Engineer: The target is a DUF1651 domain-containing protein from Synechococcales.

Target sequence: MPNKDRPLVDRHAPKNGVGWLVNAQQGKVCNFTNDSPTAHAQWVIVETRPLRGSGQPVIRRMLRHNAIEAWETMQKSGGWKRCQPRW

Starting minibinder sequence: SAKEEVLKAIENPGISSSEIIDLMQALAPNLSRKEIIELGIKLIKREKGLSKQIEKIAKRAVDEILSNPSKTNEEMIDIFDQVIFLASNQ

Modelled complex:
Amino acid sequence: MPNKDRPLVDRHAPKNGVGWLVNAQQGKVCNFTNDSPTAHAQWVIVETRPLRGSGQPVIRRMLRHNAIEAWETMQKSGGWKRCQPRW
Amino acid sequence: SAKEEVLKAIENPGISSSEIIDLMQALAPNLSRKEIIELGIKLIKREKGLSKQIEKIAKRAVDEILSNPSKTNEEMIDIFDQVIFLASNQ
Repeated sequence: MPNKDRPLVDRHAPKNGVGWLVNAQQGKVCNFTNDSPTAHAQWVIVETRPLRGSGQPVIRRMLRHNAIEAWETMQKSGGWKRCQPRW
Repeated sequence: SAKEEVLKAIENPGISSSEIIDLMQALAPNLSRKEIIELGIKLIKREKGLSKQIEKIAKRAVDEILSNPSKTNEEMIDIFDQVIFLASNQ
């Protein structure tokens, strides 16, 4: 499937950018969703769930620039990889 | 005191950093600005093996808090939570 995820990129991407990361080692999956009514909005919702099971999600609202750093850092050094939507 | 409750939790390795953030938010009305900054820094320092990039982000977060005295207790704790999220998921 083509990579259609355009997470965290309000300025250069569709308004409703979404991104998905998985870390098999930690057993976690993470969704980044732009929570902004405009292209200049500053918030991203970051939701983390267990990869397996039905544990409670952990939900954070992050400033956009911090969420972009998390998206990049998690992939670069955190062992997280892009994945298909998991919920 | 609220500060002492949070310090006790920080020193307990069985209590996760996410749980400590939740405790700080619940106790936010009873913590001073100085106490929140002190506790947030201690919580970040509890994280081991921080990458150079995350250390840089943590320094920026503290500088932003120190430079902006109008941030609410909840806003300061939220900033520390973002750093903790980065540290825990690197």

Analyst: All structures and outcomes here are computed predictions, judged at the binding interface, rather than measurements.

Engineer: What does changing the binder's S to K at position 18 do to binding?

Analyst: The starting binder has no reliable placement on the target, so the partners of S18, in helix 2, are unknown. Predicted binding is about the same. The placement stays uncertain, and the change is not kept.

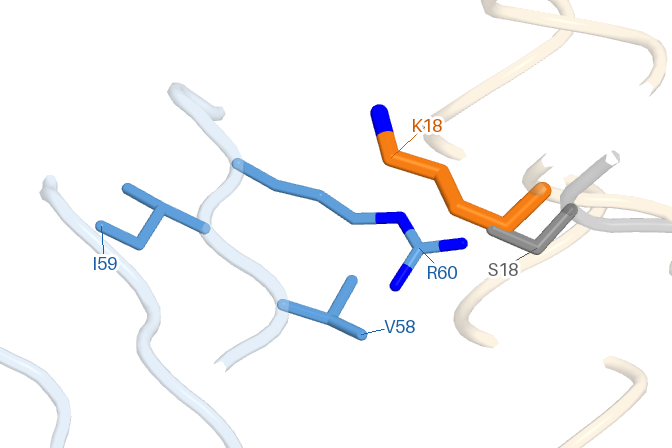
S to K at position 18, with the old side chain gray, the new one orange, and target V58, I59 and R60 blue. Throughout, dashed lines are the polar contacts of just the one model drawn; some don't hold up in repeat predictions, and the text doesn't count them.

Engineer: Is L to R at position 86 deleterious?

Analyst: L86, in helix 5, has no contacts that can be assigned. The change is predicted to be deleterious. The variant is not reliably placed either, so a dislike of charge here is only a guess.

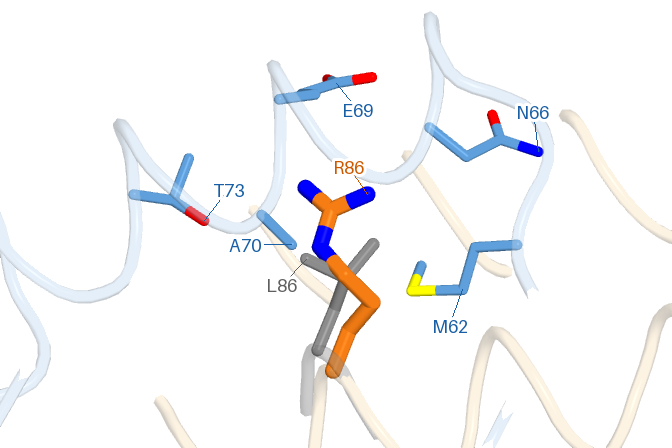
L to R at position 86, with target M62, N66, E69, A70 and T73.

Engineer: Does F to Q at position 85 weaken or strengthen binding?

Analyst: The partners of F85, also in helix 5, are likewise unknown. Modelled binding weakens. Glutamine replaces an aromatic ring with a polar amide, but there are no dependable contacts to explain the loss.

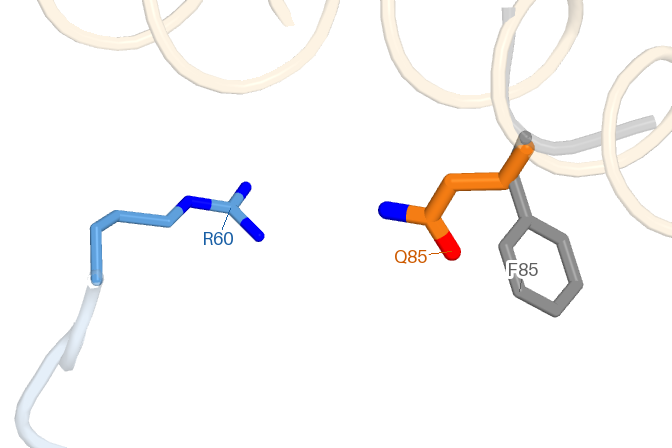
F to Q at position 85, with target R60 and the old binder laid onto the new pose.

Engineer: Could F to E at position 85 cost the binder some grip?

Analyst: This swaps the same ring for a negative charge. The predicted grip loosens. Lost hydrophobic surface may be why, though the docking remains unresolved.

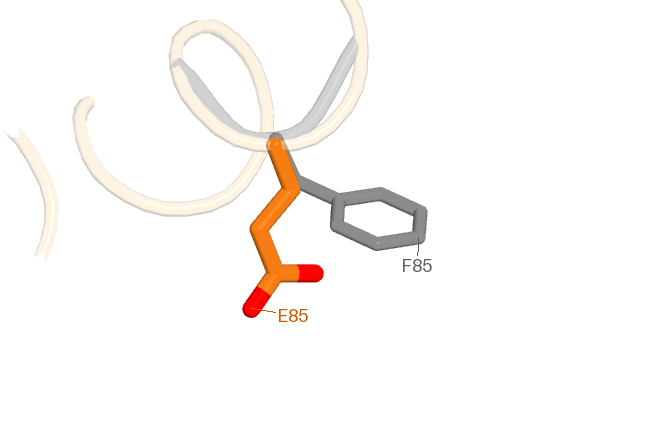
F to E at position 85, with the old binder laid onto the new pose and no target residue nearby.

Engineer: What's the verdict on K to E at position 34?

Analyst: K34 sits in helix 3, with no known partner. The computed verdict is indifferent. Reversing the charge leaves the placement unsettled, and the parent sequence stands.

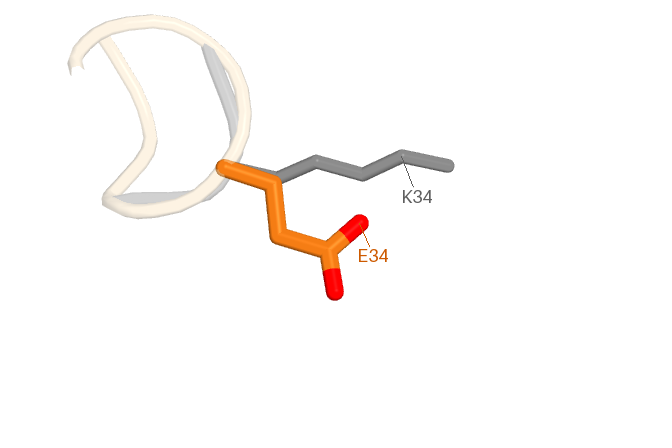
K to E at position 34, with the old binder laid onto the new pose and no target residue nearby.

Engineer: What consequence does F to M at position 85 have?

Analyst: The ring, its partners still unknown, gives way to a flexible nonpolar chain. Predicted binding becomes weaker. No trustworthy contacts emerge, but hydrophobicity alone seems insufficient here.

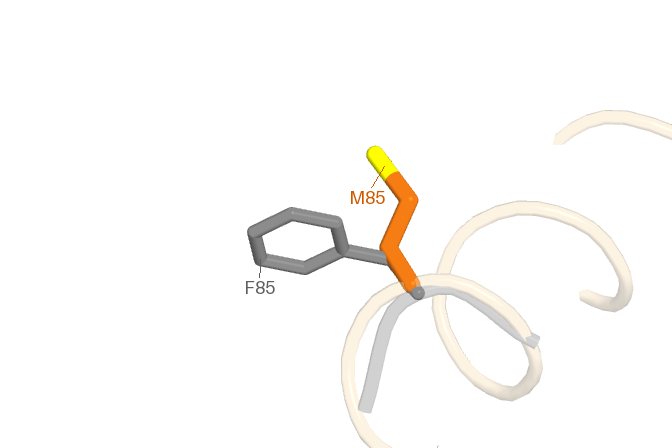
F to M at position 85, with the old binder laid onto the new pose and no target residue nearby.

Engineer: Is F to W at position 85 harmful?

Analyst: Here that ring becomes a larger aromatic one. The prediction is that it harms binding. Size or shape may matter, though the docking is too uncertain to show how.

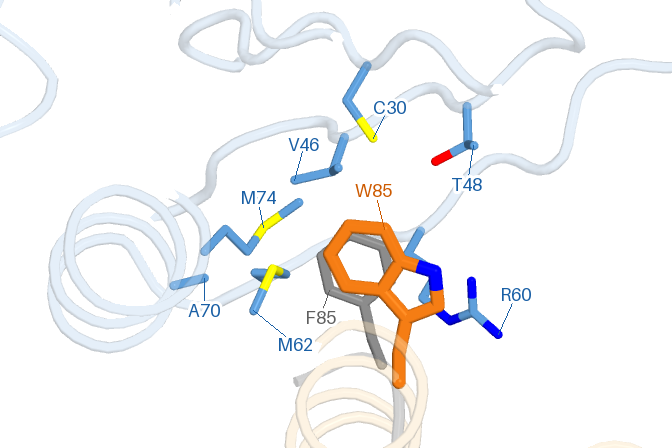
F to W at position 85, with target residues including C30, V46, M62 and M74.

Engineer: Does L to A at position 86 weaken or strengthen binding?

Analyst: L86 still has no assignable partner. Expected binding weakens, again without a reliable placement. Since arginine also fares worse, this position may want nonpolar bulk.

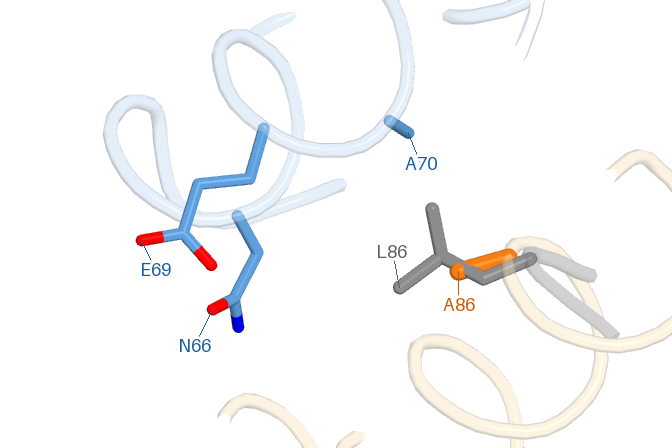
L to A at position 86, with target N66, E69 and A70.

Engineer: Could D to G at position 81 loosen the binder's hold?

Analyst: D81 lies in helix 5, its contacts unknown. The predicted hold tightens greatly, and this variant becomes the parent sequence. The binder now has a credible placement, yet G81 makes no consistent target contact. Glycine usually destabilizes a helix, so the gain may come from removing a side chain whose bulk or charge obstructs docking.

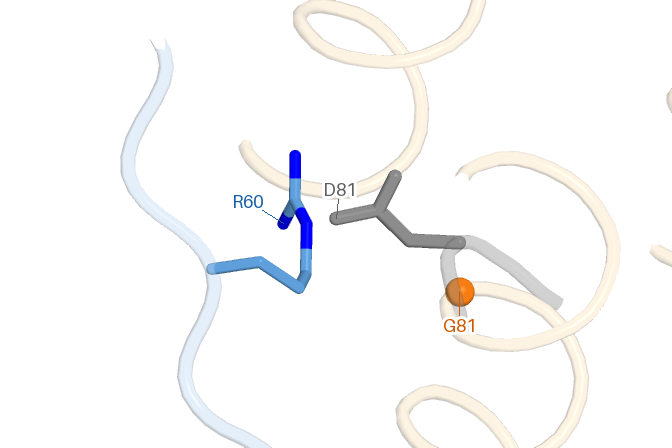
D to G at position 81, with target R60.

Engineer: What's the verdict on F to Y at position 85 in this parent sequence?

Analyst: F85 now nestles against target C30, V46, M62 and M74. The computed verdict is very unfavorable: much weaker binding. With just one added hydroxyl, the binder loses its reliable placement. That nonpolar pocket probably offers the hydroxyl neither room nor a hydrogen-bond partner.

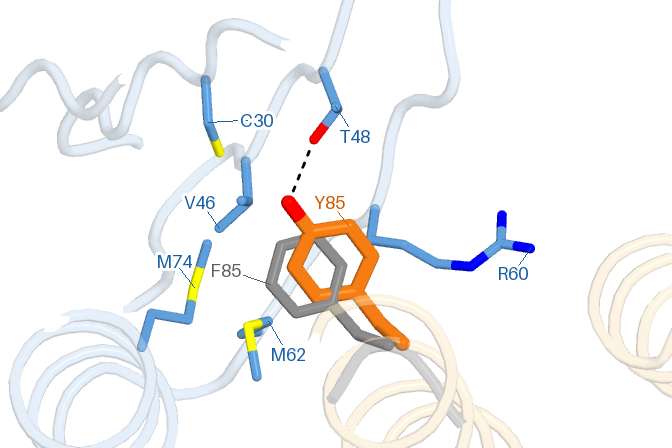
F to Y at position 85, with target residues including C30, V46, M62 and M74.

Engineer: What does N to W at position 89 do to binding?

Analyst: N89, in helix 5, hydrogen-bonds to target K28, makes backbone hydrogen bonds to target Q26 and W80, and rests against W80. Predicted binding becomes weaker. Tryptophan keeps the Q26 bond and touches target M74 and W80, but the bonds to K28 and W80 disappear, and binder F85 loses contact with M74. The extra bulk apparently cannot repay those losses.

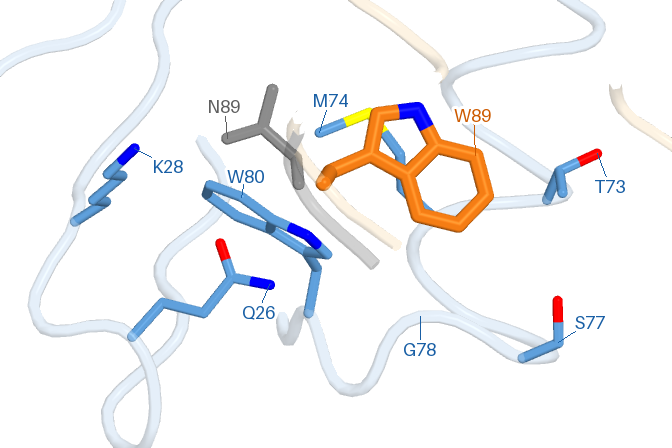
N to W at position 89, with target residues including Q26, K28, M74 and W80.

Engineer: Is F to K at position 85 deleterious?

Analyst: The parent's ring sits among target C30, V46, M62 and M74. The change is predicted to be severely deleterious, and the docking becomes uncertain. Burying a charge there is probably costly. Together with the other replacements, this suggests a pocket that selects for both phenylalanine's shape and its nonpolar character.

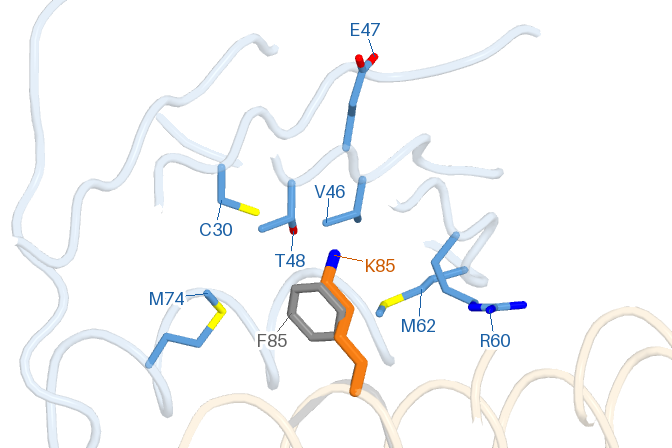
F to K at position 85, laid onto the earlier design's pose, with target residues including C30, V46, M62 and M74.

Engineer: Does R to K at the binder's position 60 weaken or strengthen binding?

Analyst: Binder R60, in helix 4, forms a salt bridge with target E69. Modelled binding holds steady. Lysine makes the same bridge, so either positive side chain seems to serve. The parent sequence keeps arginine.

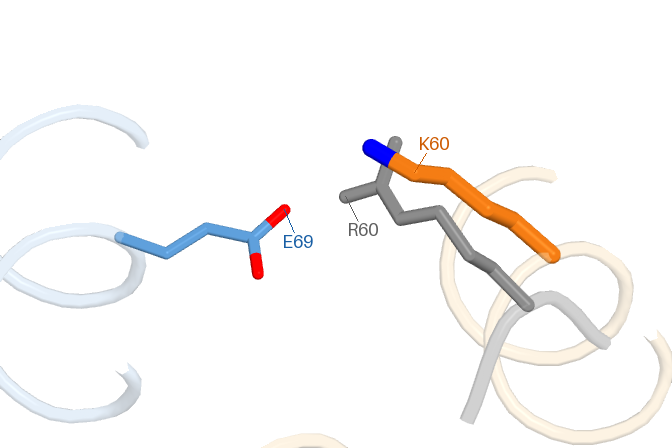
R to K at position 60, with target E69.

Engineer: Could S to A at position 18 cost some grip?

Analyst: In this parent sequence, S18 hydrogen-bonds to target R60 through both side chain and backbone. The predicted grip loosens sharply, and the binder is no longer reliably placed. Alanine lacks the hydroxyl, which likely helps anchor helix 2. Lysine lacks it too, but its neutral result comes from a poorly docked parent that may have no such bond to lose.

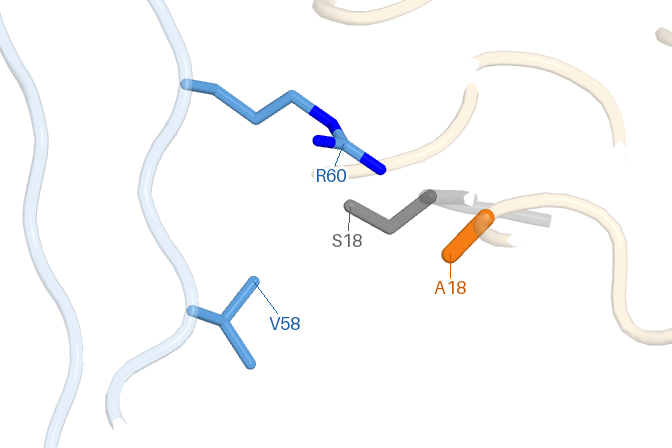
S to A at position 18, with target V58 and R60.

Engineer: What's the verdict on E to L at position 55?

Analyst: E55, in helix 4, has no persistent contact with the target. The verdict is favorable, with stronger predicted binding, and the change joins the parent sequence. L55 has no persistent contact either, but binder D78 and Q82 gain hydrogen bonds to the backbones of target L63 and N66, respectively. The effect seems indirect, perhaps through better packing of the binder's own helices.

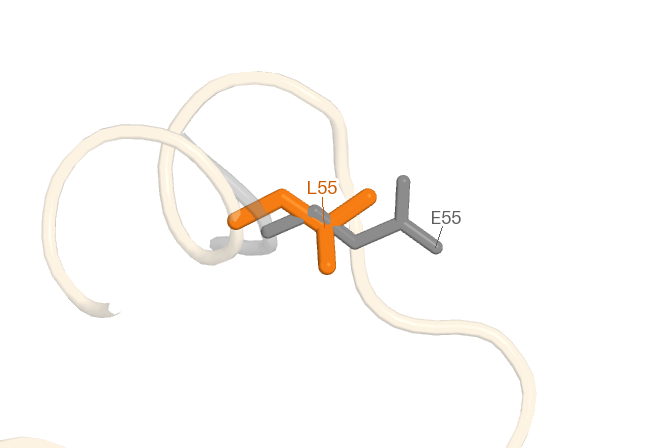
E to L at position 55, with no target residue close enough to draw.

Engineer: What consequence does S to D at position 88 have?

Analyst: S88, in helix 5, hydrogen-bonds through its backbone to target K28. Expected binding is essentially unchanged. Aspartate keeps that bond, presumably because it does not depend on the side chain. Serine stays.

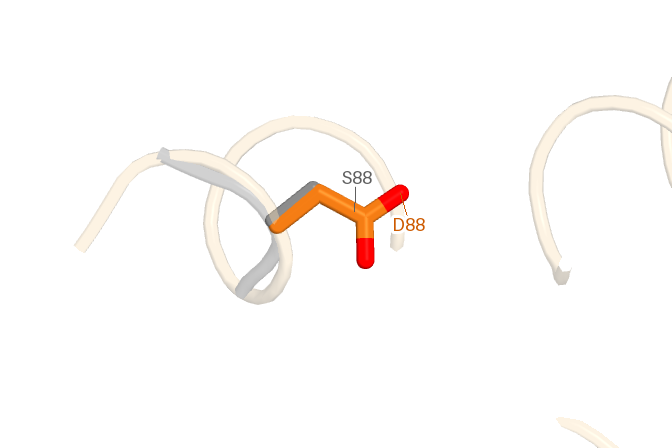
S to D at position 88, with no target residue close enough to draw.

Engineer: Is D to S at position 78 deleterious?

Analyst: D78, in helix 5, lies against target M62 and hydrogen-bonds to the backbone of target L63. The change is predicted to be highly advantageous, and it is carried forward. S78 touches target W43 instead. Binder E75 also gains contact with W43, and binder E64 gains hydrogen bonds to target H65 and N66, while binder F85 loses a contact with target A70. A smaller, uncharged residue may let this acidic stretch settle more comfortably against the target.

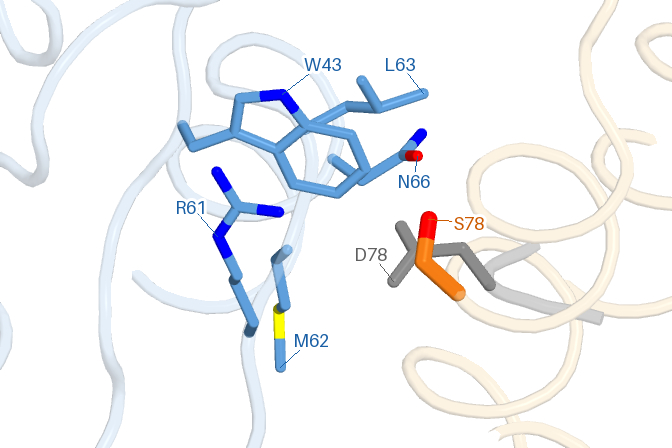
D to S at position 78, with target W43, R61, M62, L63 and N66.

Engineer: Which variant ranks best overall?

Analyst: The one combining D to G at position 81, E to L at position 55 and D to S at position 78. Its predicted binding is far better than the start's, and its interface is modelled with confidence.

Its sequence is: SAKEEVLKAIENPGISSSEIIDLMQALAPNLSRKEIIELGIKLIKREKGLSKQILKIAKRAVDEILSNPSKTNEEMISIFGQVIFLASNQ

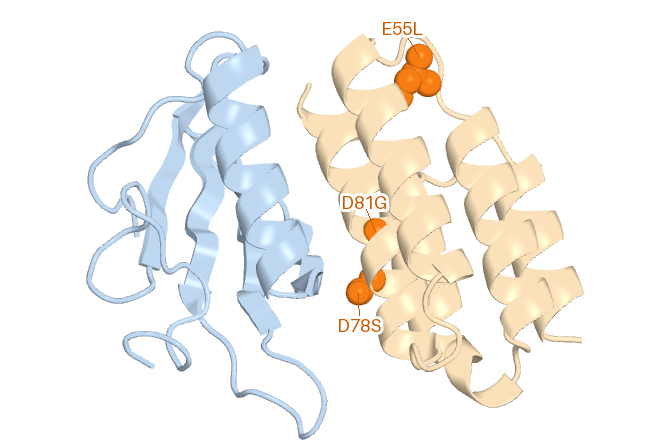
The whole final complex, with the target pale blue, the binder pale orange and side chains that differ from the start as orange spheres.

Engineer: What does this target want from a binder?

Analyst: The predictions favor an interface built around binder helix 5, with phenylalanine at 85 in the pocket of target C30, V46, M62 and M74. They favor leucine at 86 against target A70 and T73, and asparagine at 89 bonding to target Q26, K28 and W80. Along that helix, binder Q82 bonds to target N66 and E69, binder I79 touches target L63, and binder E74 pairs with target R61, though no variant tests those three.

Polar contacts from other helices complete the interface. Serine at 18 and the acidic binder D22 hold target R60, either arginine or lysine at binder position 60 meets target E69, and binder E64 reaches target H65 and N66.

The predictions also favor glycine at 81 and serine at 78, both small and uncharged, over aspartate, and leucine over glutamate at 55. Position 88 tolerates serine or aspartate. They argue against removing the hydroxyl at 18, putting arginine or alanine at 86, trading the hydrogen bonds at 89 for bulk, or replacing F85, even with another aromatic residue.